Interviewer: How does a binder grip a surface where greasy side chains lie among charges and backbone groups that water already satisfies? That is the problem on this ferrous iron transporter FeoA-like domain-containing protein from Bacteroidota.

The target is: MSVADAKTIRLSELPTGTRAVIKEHEQTDFKLTLMEMGCIPGEPVWIEMIAPMGDPMAIQIAGYYLSIRKQDAESIWVEVTPNYPNP

The starting 72-residue minibinder is: GEEEEEFKVSGVVFIPLDENDNVLLAIPAEPALKSEARRRLEDAARELSKRSSESAKDNLAIVELFLERVDQ

In silico complex, binder last:
């Protein structure tokens, strides 16, 4: 079901509170750590809060509350999801 | 399965404090991991509050949020 073409954007561009799923991790030192924690493509992600100066960001990712720097969030591609609460 | 065979999604927390005041925080969904997460968060908050760098202040704000989440 497509409302419009699903848009893949960087996590750093995701509006606070907008739900998304992990699409892809770029090659970074952080990638292996995230994937070993279970933050793999298809898992849910959204931003909970951004620190007062805009960095770091408190996100929920794959069932974790995780602190991530904005520059690292730029390396995570997400796909904005429709309101579709299925597992 | 509560064993850490392959960093499964059971909410394992790893909170390193590096030389740049960086904190990687995860708050697990499982209650058993919350006490370890709280301990590590409290240690991080104490160390960050001793520092006056701007990075330390931003990270302290995040750590304090996660501490409130763990308590709730």
């Amino acid at each position: 079901m497509s409302v419009a073409d699903a848009k893949t954007i960087r996590l750093s561009e995701l509006p606070t509170g907008t739900r998304a799923v992990i699409k892809e991790h770029e090659q970074t030192d952080f990638k292996l750590t995230l994937m070993e924690m279970g933050c793999i493509p298809g898992e849910p992600v959204w931003i909970e809060m951004i620190a007062p100066m805009g960095d770091p960001m408190a996100i929920q990712i794959a069932g974790y509350y995780l602190s991530i720097r904005k520059q690292d969030a730029e390396s995570i591609w997400v796909e904005v999801t429709p309101n579709y609460p299925n597992p | 399965g509560e064993e850490e065979e392959e960093f499964k999604v059971s909410g394992v927390v790893f909170i390193p404090l590096d030389e740049n005041d960086n904190v990687l925080l995860a708050i697990p969904a499982e209650p058993a991991l919350k006490s370890e997460a709280r301990r590590r968060l409290e240690d991080a908050a104490r160390e960050l509050s001793k520092r006056s760098s701007e990075s330390a202040k931003d990270n302290l704000a995040i750590v304090e949020l996660f501490l409130e989440r763990v308590d709730q």

Designer: Every structure and change in binding here is computed, with nothing measured at the bench. The starting design has no reliable placement on the target. Residues belong to the binder unless we assign them to the target, and each round is compared with the baseline, the best design so far.

Interviewer: Does N20Y+L65Y, in a loop and helix 2, weaken the interaction?

Designer: No, the predicted interaction is essentially unaffected. The binder still finds no definite position with the two tyrosines, so the baseline stays.

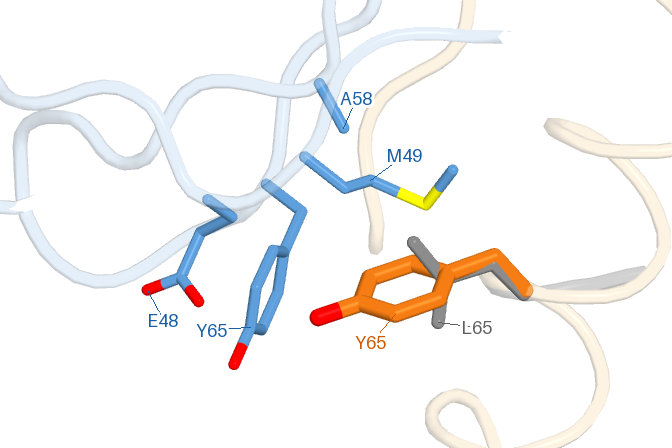
L65Y is shown with the old side chain gray, the new one orange, and target E48, M49, A58 and Y65 blue. Dashes in these pictures mark polar contacts in a single prediction; some don't hold up in repeat predictions, and the text doesn't count them.

Interviewer: Is A61F+R69M, both in helix 2, deleterious?

Designer: No, it is predicted to be neutral and is not kept. Placement remains uncertain, so we learn little about either position.

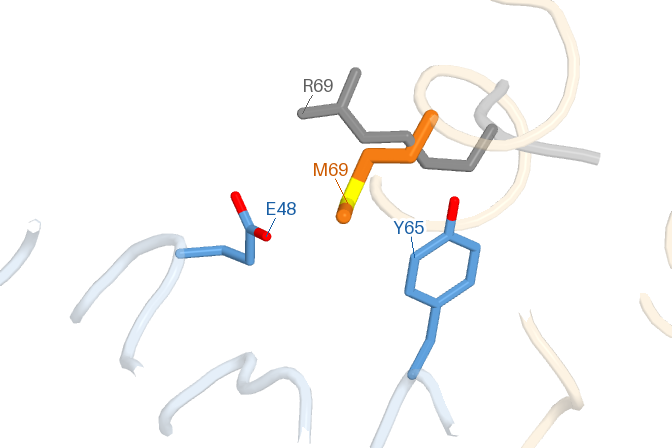
R69M is shown with target E48 and Y65.

Interviewer: What is the expected outcome of V13E+A29K, in strand 1 and a loop?

Designer: Probably improved binding, and this becomes the baseline. The binder now docks, with K29 lying against target G63, Y64 and Y65 and hydrogen bonding to target Q60 and, backbone to backbone, G63. E13 has no consistent contact, but the mutations arrive together, so neither earns sole credit.

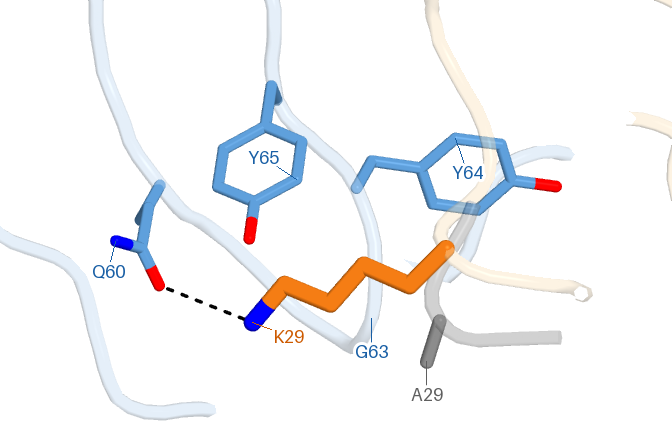
A29K appears with target Q60, G63, Y64 and Y65.

Interviewer: I27, in strand 2, shares a backbone hydrogen bond with target Y65. Would I27F bind any differently?

Designer: Essentially no differently, as modelled, so I27 stays. Phenylalanine keeps that bond and adds packing against the tyrosine, while F7 and K29 also gain contacts. Extra contact need not bring an advantage.

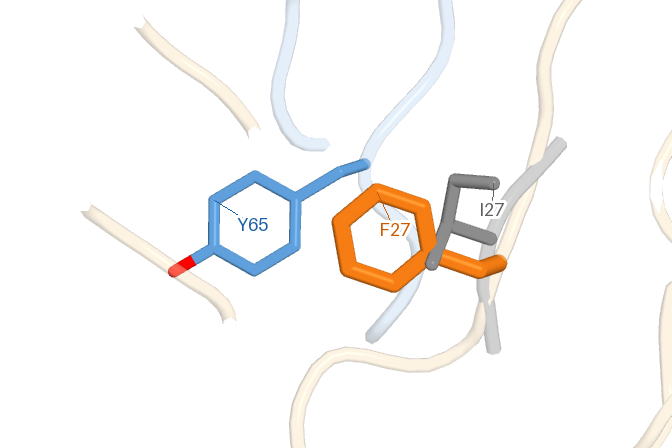
I27F is drawn with target Y65.

Interviewer: F66, in helix 2, rests on target A58, Y65, L66 and S67. Is F66R a good or bad idea?

Designer: Bad; predicted binding drops sharply, and the docking becomes unreliable. Arginine probably puts a charge where a nonpolar ring fits well. F66 stays.

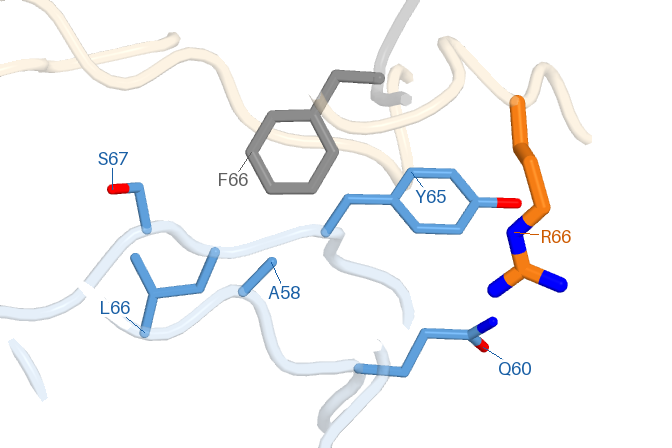
F66R is overlaid on the earlier pose, with target A58, Y65, L66 and S67.

Interviewer: L24, in strand 2, touches target F30 and S67. Does L24M weaken the interaction?

Designer: No, the modelled interaction tightens, and M24 joins the baseline. It meets F30, L34 and M37 on the target's helix, although I62 loses target M57. A flexible, unbranched chain may settle better into that hydrophobic patch.

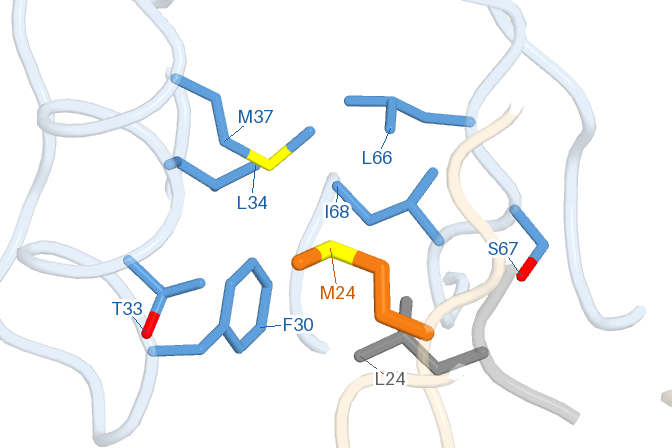
L24M is shown with target F30, L34, M37 and S67.

Interviewer: L65, in helix 2, leans on target M49. Is L65M deleterious?

Designer: Yes, deleterious in the prediction, so leucine stays. Methionine touches target E48 and M49. Elsewhere A26 gains target Y64, V9 loses it, and L17 loses target F30. Leucine may seat the helix better, though the contacts don't settle it.

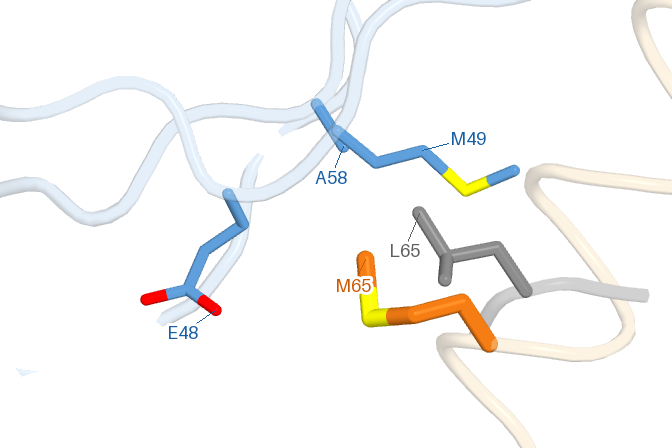
L65M appears with target E48, M49 and A58.

Interviewer: I27 pairs with target Y65, and K29 contacts target Q60 and G63 through Y65. What do you expect from I27S+K29E?

Designer: Probably greatly diminished binding, so both are dropped. No dependable arrangement remains. Serine may loosen the strand, or glutamate may spoil the loop's fit.

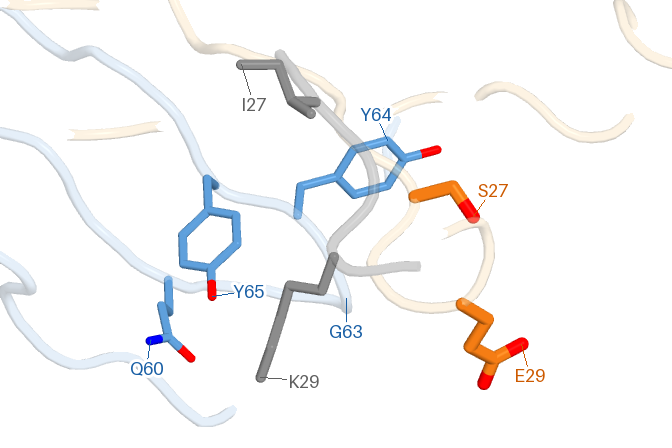
I27S+K29E is overlaid on the earlier pose, with target Q60, G63, Y64 and Y65.

Interviewer: R40, in helix 1, has no lasting target contact, while D58, in helix 2, touches target M53 and D55. Would R40A+D58K bind differently?

Designer: Yes, far more strongly by prediction, and both enter the baseline. K58 forms a salt bridge with target D55 and touches target P56, while A40 stays out of the interface. Among other shifts, N59 gains a hydrogen bond to target S67. Turning repulsion into attraction is a plausible cause, but R40A may contribute.

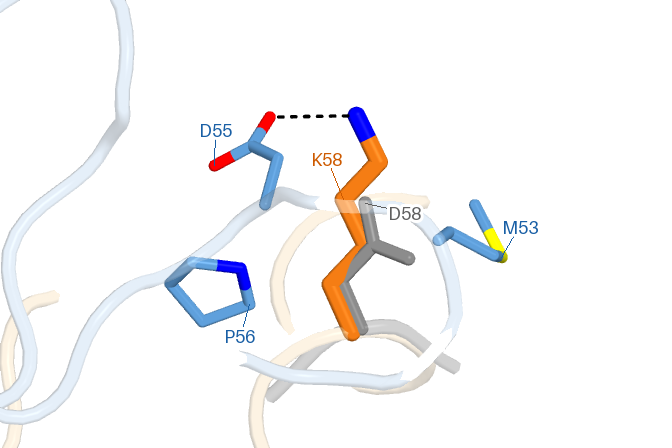
D58K is drawn with target M53, D55 and P56.

Interviewer: Loop residues E6 and K8 don't consistently reach the target. Good idea or bad, E6R+K8E?

Designer: Neither, really. Computed binding holds steady, as does the baseline. R6 makes a salt bridge with target E36, perhaps too exposed to matter.

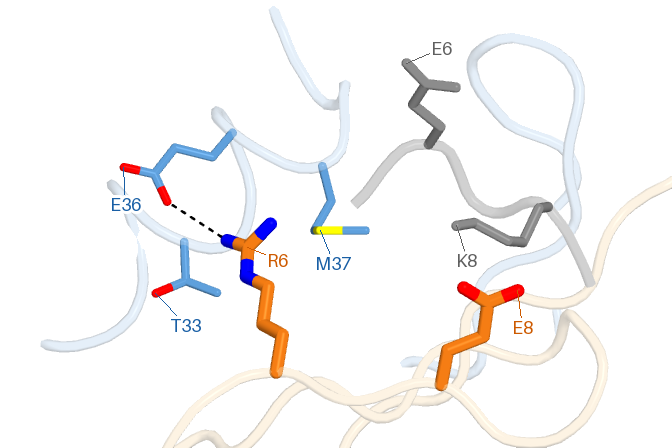
E6R+K8E is shown in the new pose, with target T33, E36 and M37.

Interviewer: S10, in a loop, and S49, in helix 1, also lack stable target contacts. Does S10G+S49E weaken the interaction?

Designer: No, it is predicted to be essentially unaffected, probably because neither replacement engages the target either. Both serines stay.

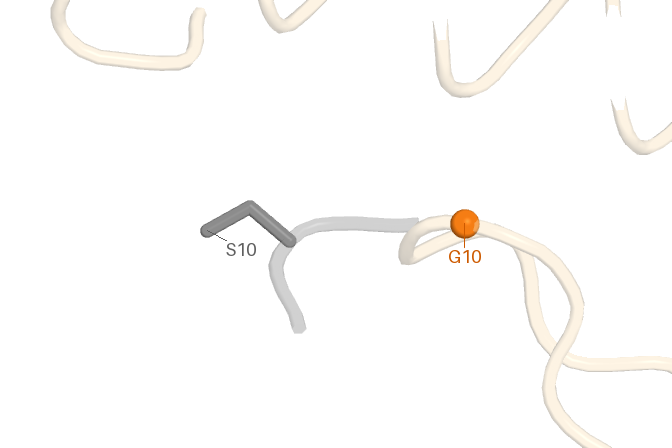
S10G is shown in the new pose, with no target residue close enough to draw.

Interviewer: Loop residue D18 grazes target F30 and R69, and I62, in helix 2, sits against target A51, P56 and A58. Is D18A+I62M deleterious?

Designer: Yes, severely so in the prediction, and it is discarded. The binder no longer docks convincingly. Isoleucine's branched shape may suit that patch, or aspartate may support its own loop.

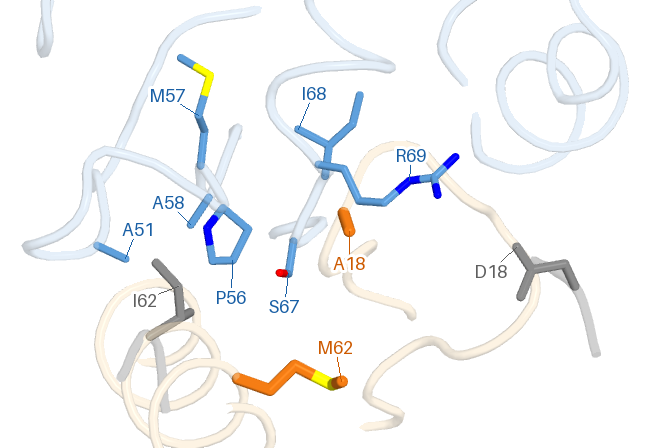
D18A+I62M is overlaid on the earlier pose, with target A51, P56, A58 and R69.

Interviewer: I15, in strand 1, touches target M37, and M24 now contacts target L34, L66, S67 and I68. What is expected of I15F+M24T?

Designer: Probably much weaker binding, so the baseline stands. F15 still touches target M37. T24 meets it too and hydrogen bonds to the backbone of target S67, but lacks methionine's packing. Threonine may be too short and polar, though F15 could share the blame.

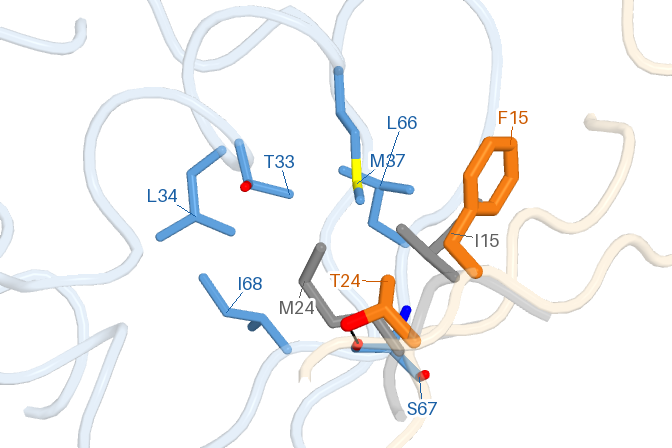
I15F+M24T appears with target L34, M37, L66, S67 and I68.

Interviewer: V23, in strand 2, makes no regular target contact. Would V23L bind differently?

Designer: Essentially no differently, as computed. Leucine doesn't engage the target either, which may be why. Valine stays.

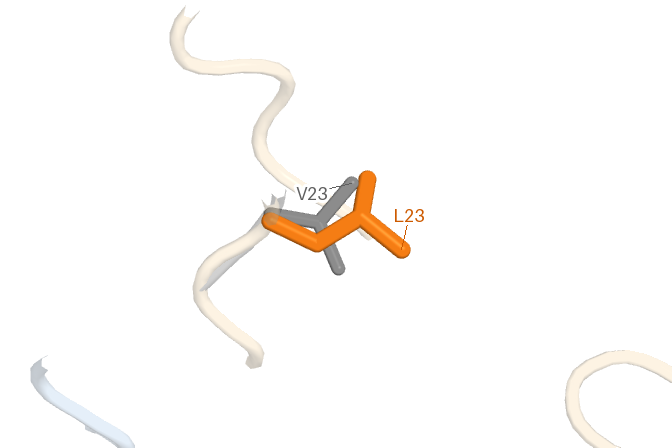
V23L is shown with no target residue near enough to draw.

Interviewer: The binder's R69, in helix 2, lies against target E48 and M49, making a salt bridge with the glutamate. Is R69E a good or bad idea?

Designer: Bad; predicted binding drops, so arginine stays. E69 sits close to target E48, likely replacing attraction with repulsion.

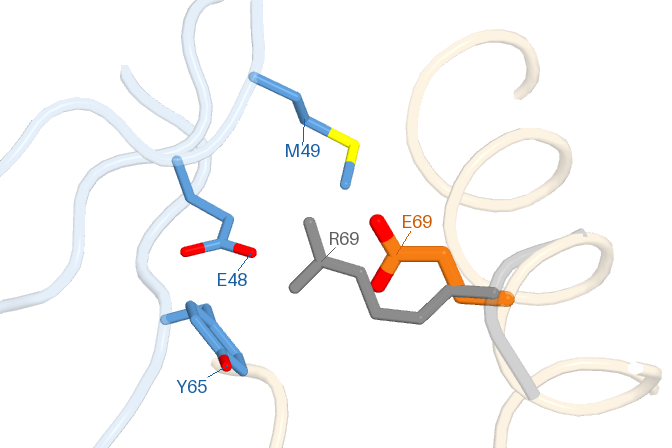
R69E is drawn with target E48, M49 and Y65.

Interviewer: F66 now rests on target M49, A58 and Y65, and R69 has that salt bridge. Does F66L+R69L weaken the interaction?

Designer: Yes, the modelled interaction weakens greatly, and neither is kept. The binder shifts, with L66 on target S67 and L69 on target E48, M49 and Y65, and K58 loses its salt bridge. Leucines apparently cannot replace the ring and the charge together.

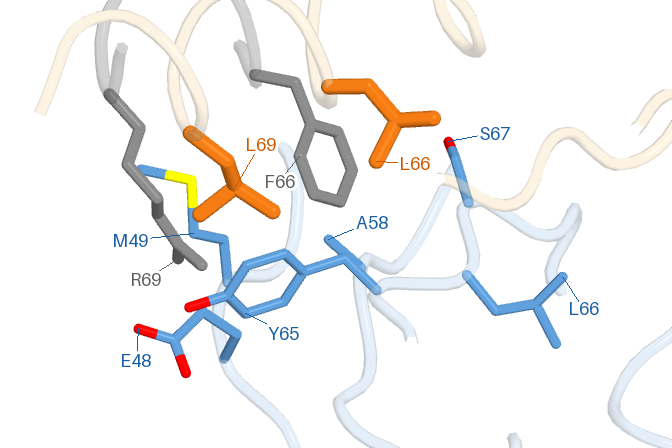
F66L+R69L is shown in the new pose, with target E48, M49, Y65 and S67.

Interviewer: M24 nestles against target L34 and L66 through I68, while A61, in helix 2, just brushes target A51 and P52. Is M24F+A61Y deleterious?

Designer: Yes, it is predicted to be strongly deleterious and is rejected. The binder's position becomes uncertain, perhaps because one or both rings crowd the interface.

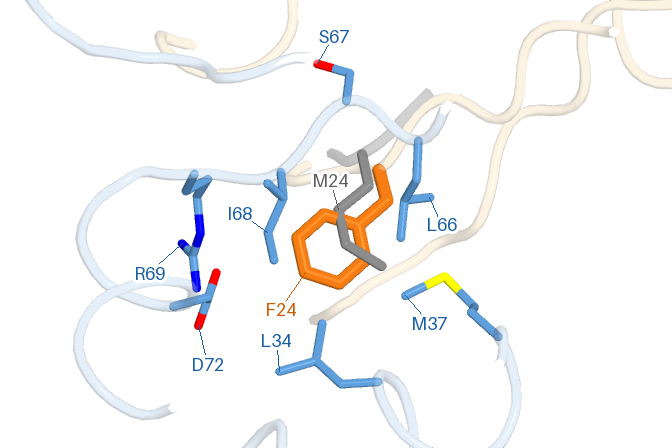
M24F appears with target L34, M37, L66, S67 and I68.

Interviewer: K29 lies on target Q60, G63 and Y65, and K58 engages target D55 and P56. What is the expected outcome of K29A+K58D?

Designer: Probably far poorer binding, so both lysines stay. A29 still packs there and makes a backbone hydrogen bond with target G63. D58 touches target A51, M53 and P56 without the salt bridge. That loss is a likely cause, though this round doesn't isolate it.

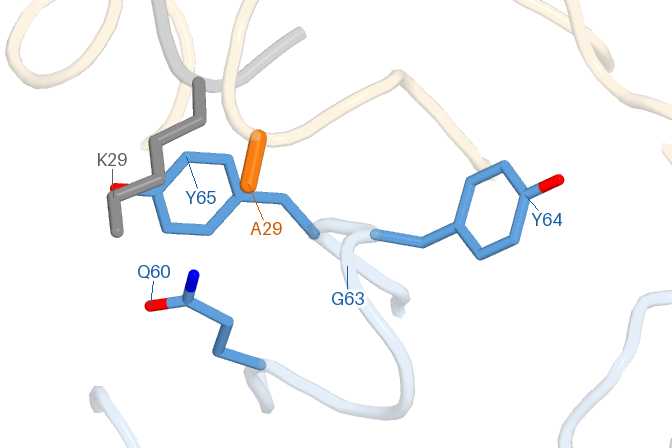
K29A is drawn with target Q60, G63, Y64 and Y65.

Interviewer: Loop residue S52 has no persistent target contact. Would S52P bind differently?

Designer: No, predicted binding is about the same. Proline also stays off the target and seems tolerated, but is not adopted.

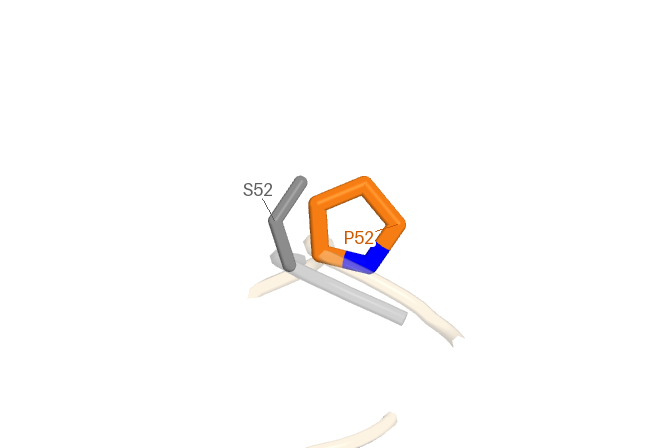
S52P is shown with no target residue within drawing range.

Interviewer: Which design comes out best?

Designer: The one carrying V13E+L24M+A29K+R40A+D58K. It is predicted to bind far better than the start, with a confidently modelled interface.

Its sequence is: GEEEEEFKVSGVEFIPLDENDNVMLAIPKEPALKSEARRALEDAARELSKRSSESAKKNLAIVELFLERVDQ

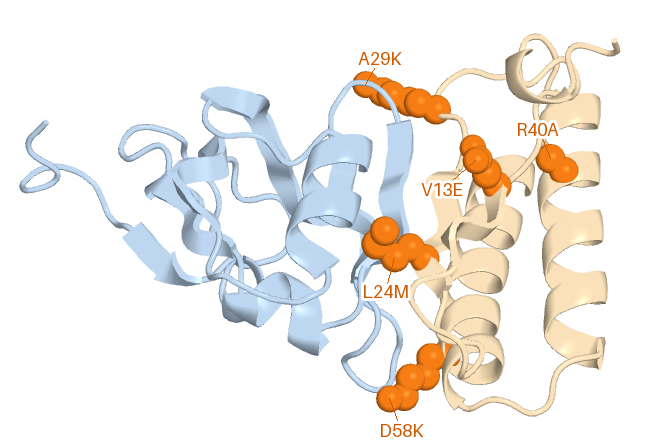
The final complex shows the target in pale blue, the binder in pale orange, and side chains changed from the start as orange spheres.

Interviewer: So what does this target want from a binder?

Designer: The predictions favor a strand that pairs with the target's backbone, through L25 to target S67 and I27 to target Y65, followed by K29 lying across target Q60, G63 and Y65. Hydrophobic side chains flank that pairing. I15 and L17 cover the target's helix, and flexible M24 reaches between helix and strand. From helix 2, branched I62 and L65 and aromatic F66 cover the patch around target M49, A51 and A58.

They also favor positive charges at 58 and 69, facing target D55 and E48, with polar N59 bonding to target S67. They argue against acids opposite those acids, arginine at 66 and methionine at 65. Threonine or phenylalanine at 24 also looks risky, though each appears only alongside another mutation. Changes confined to positions outside the interface bring little predicted benefit.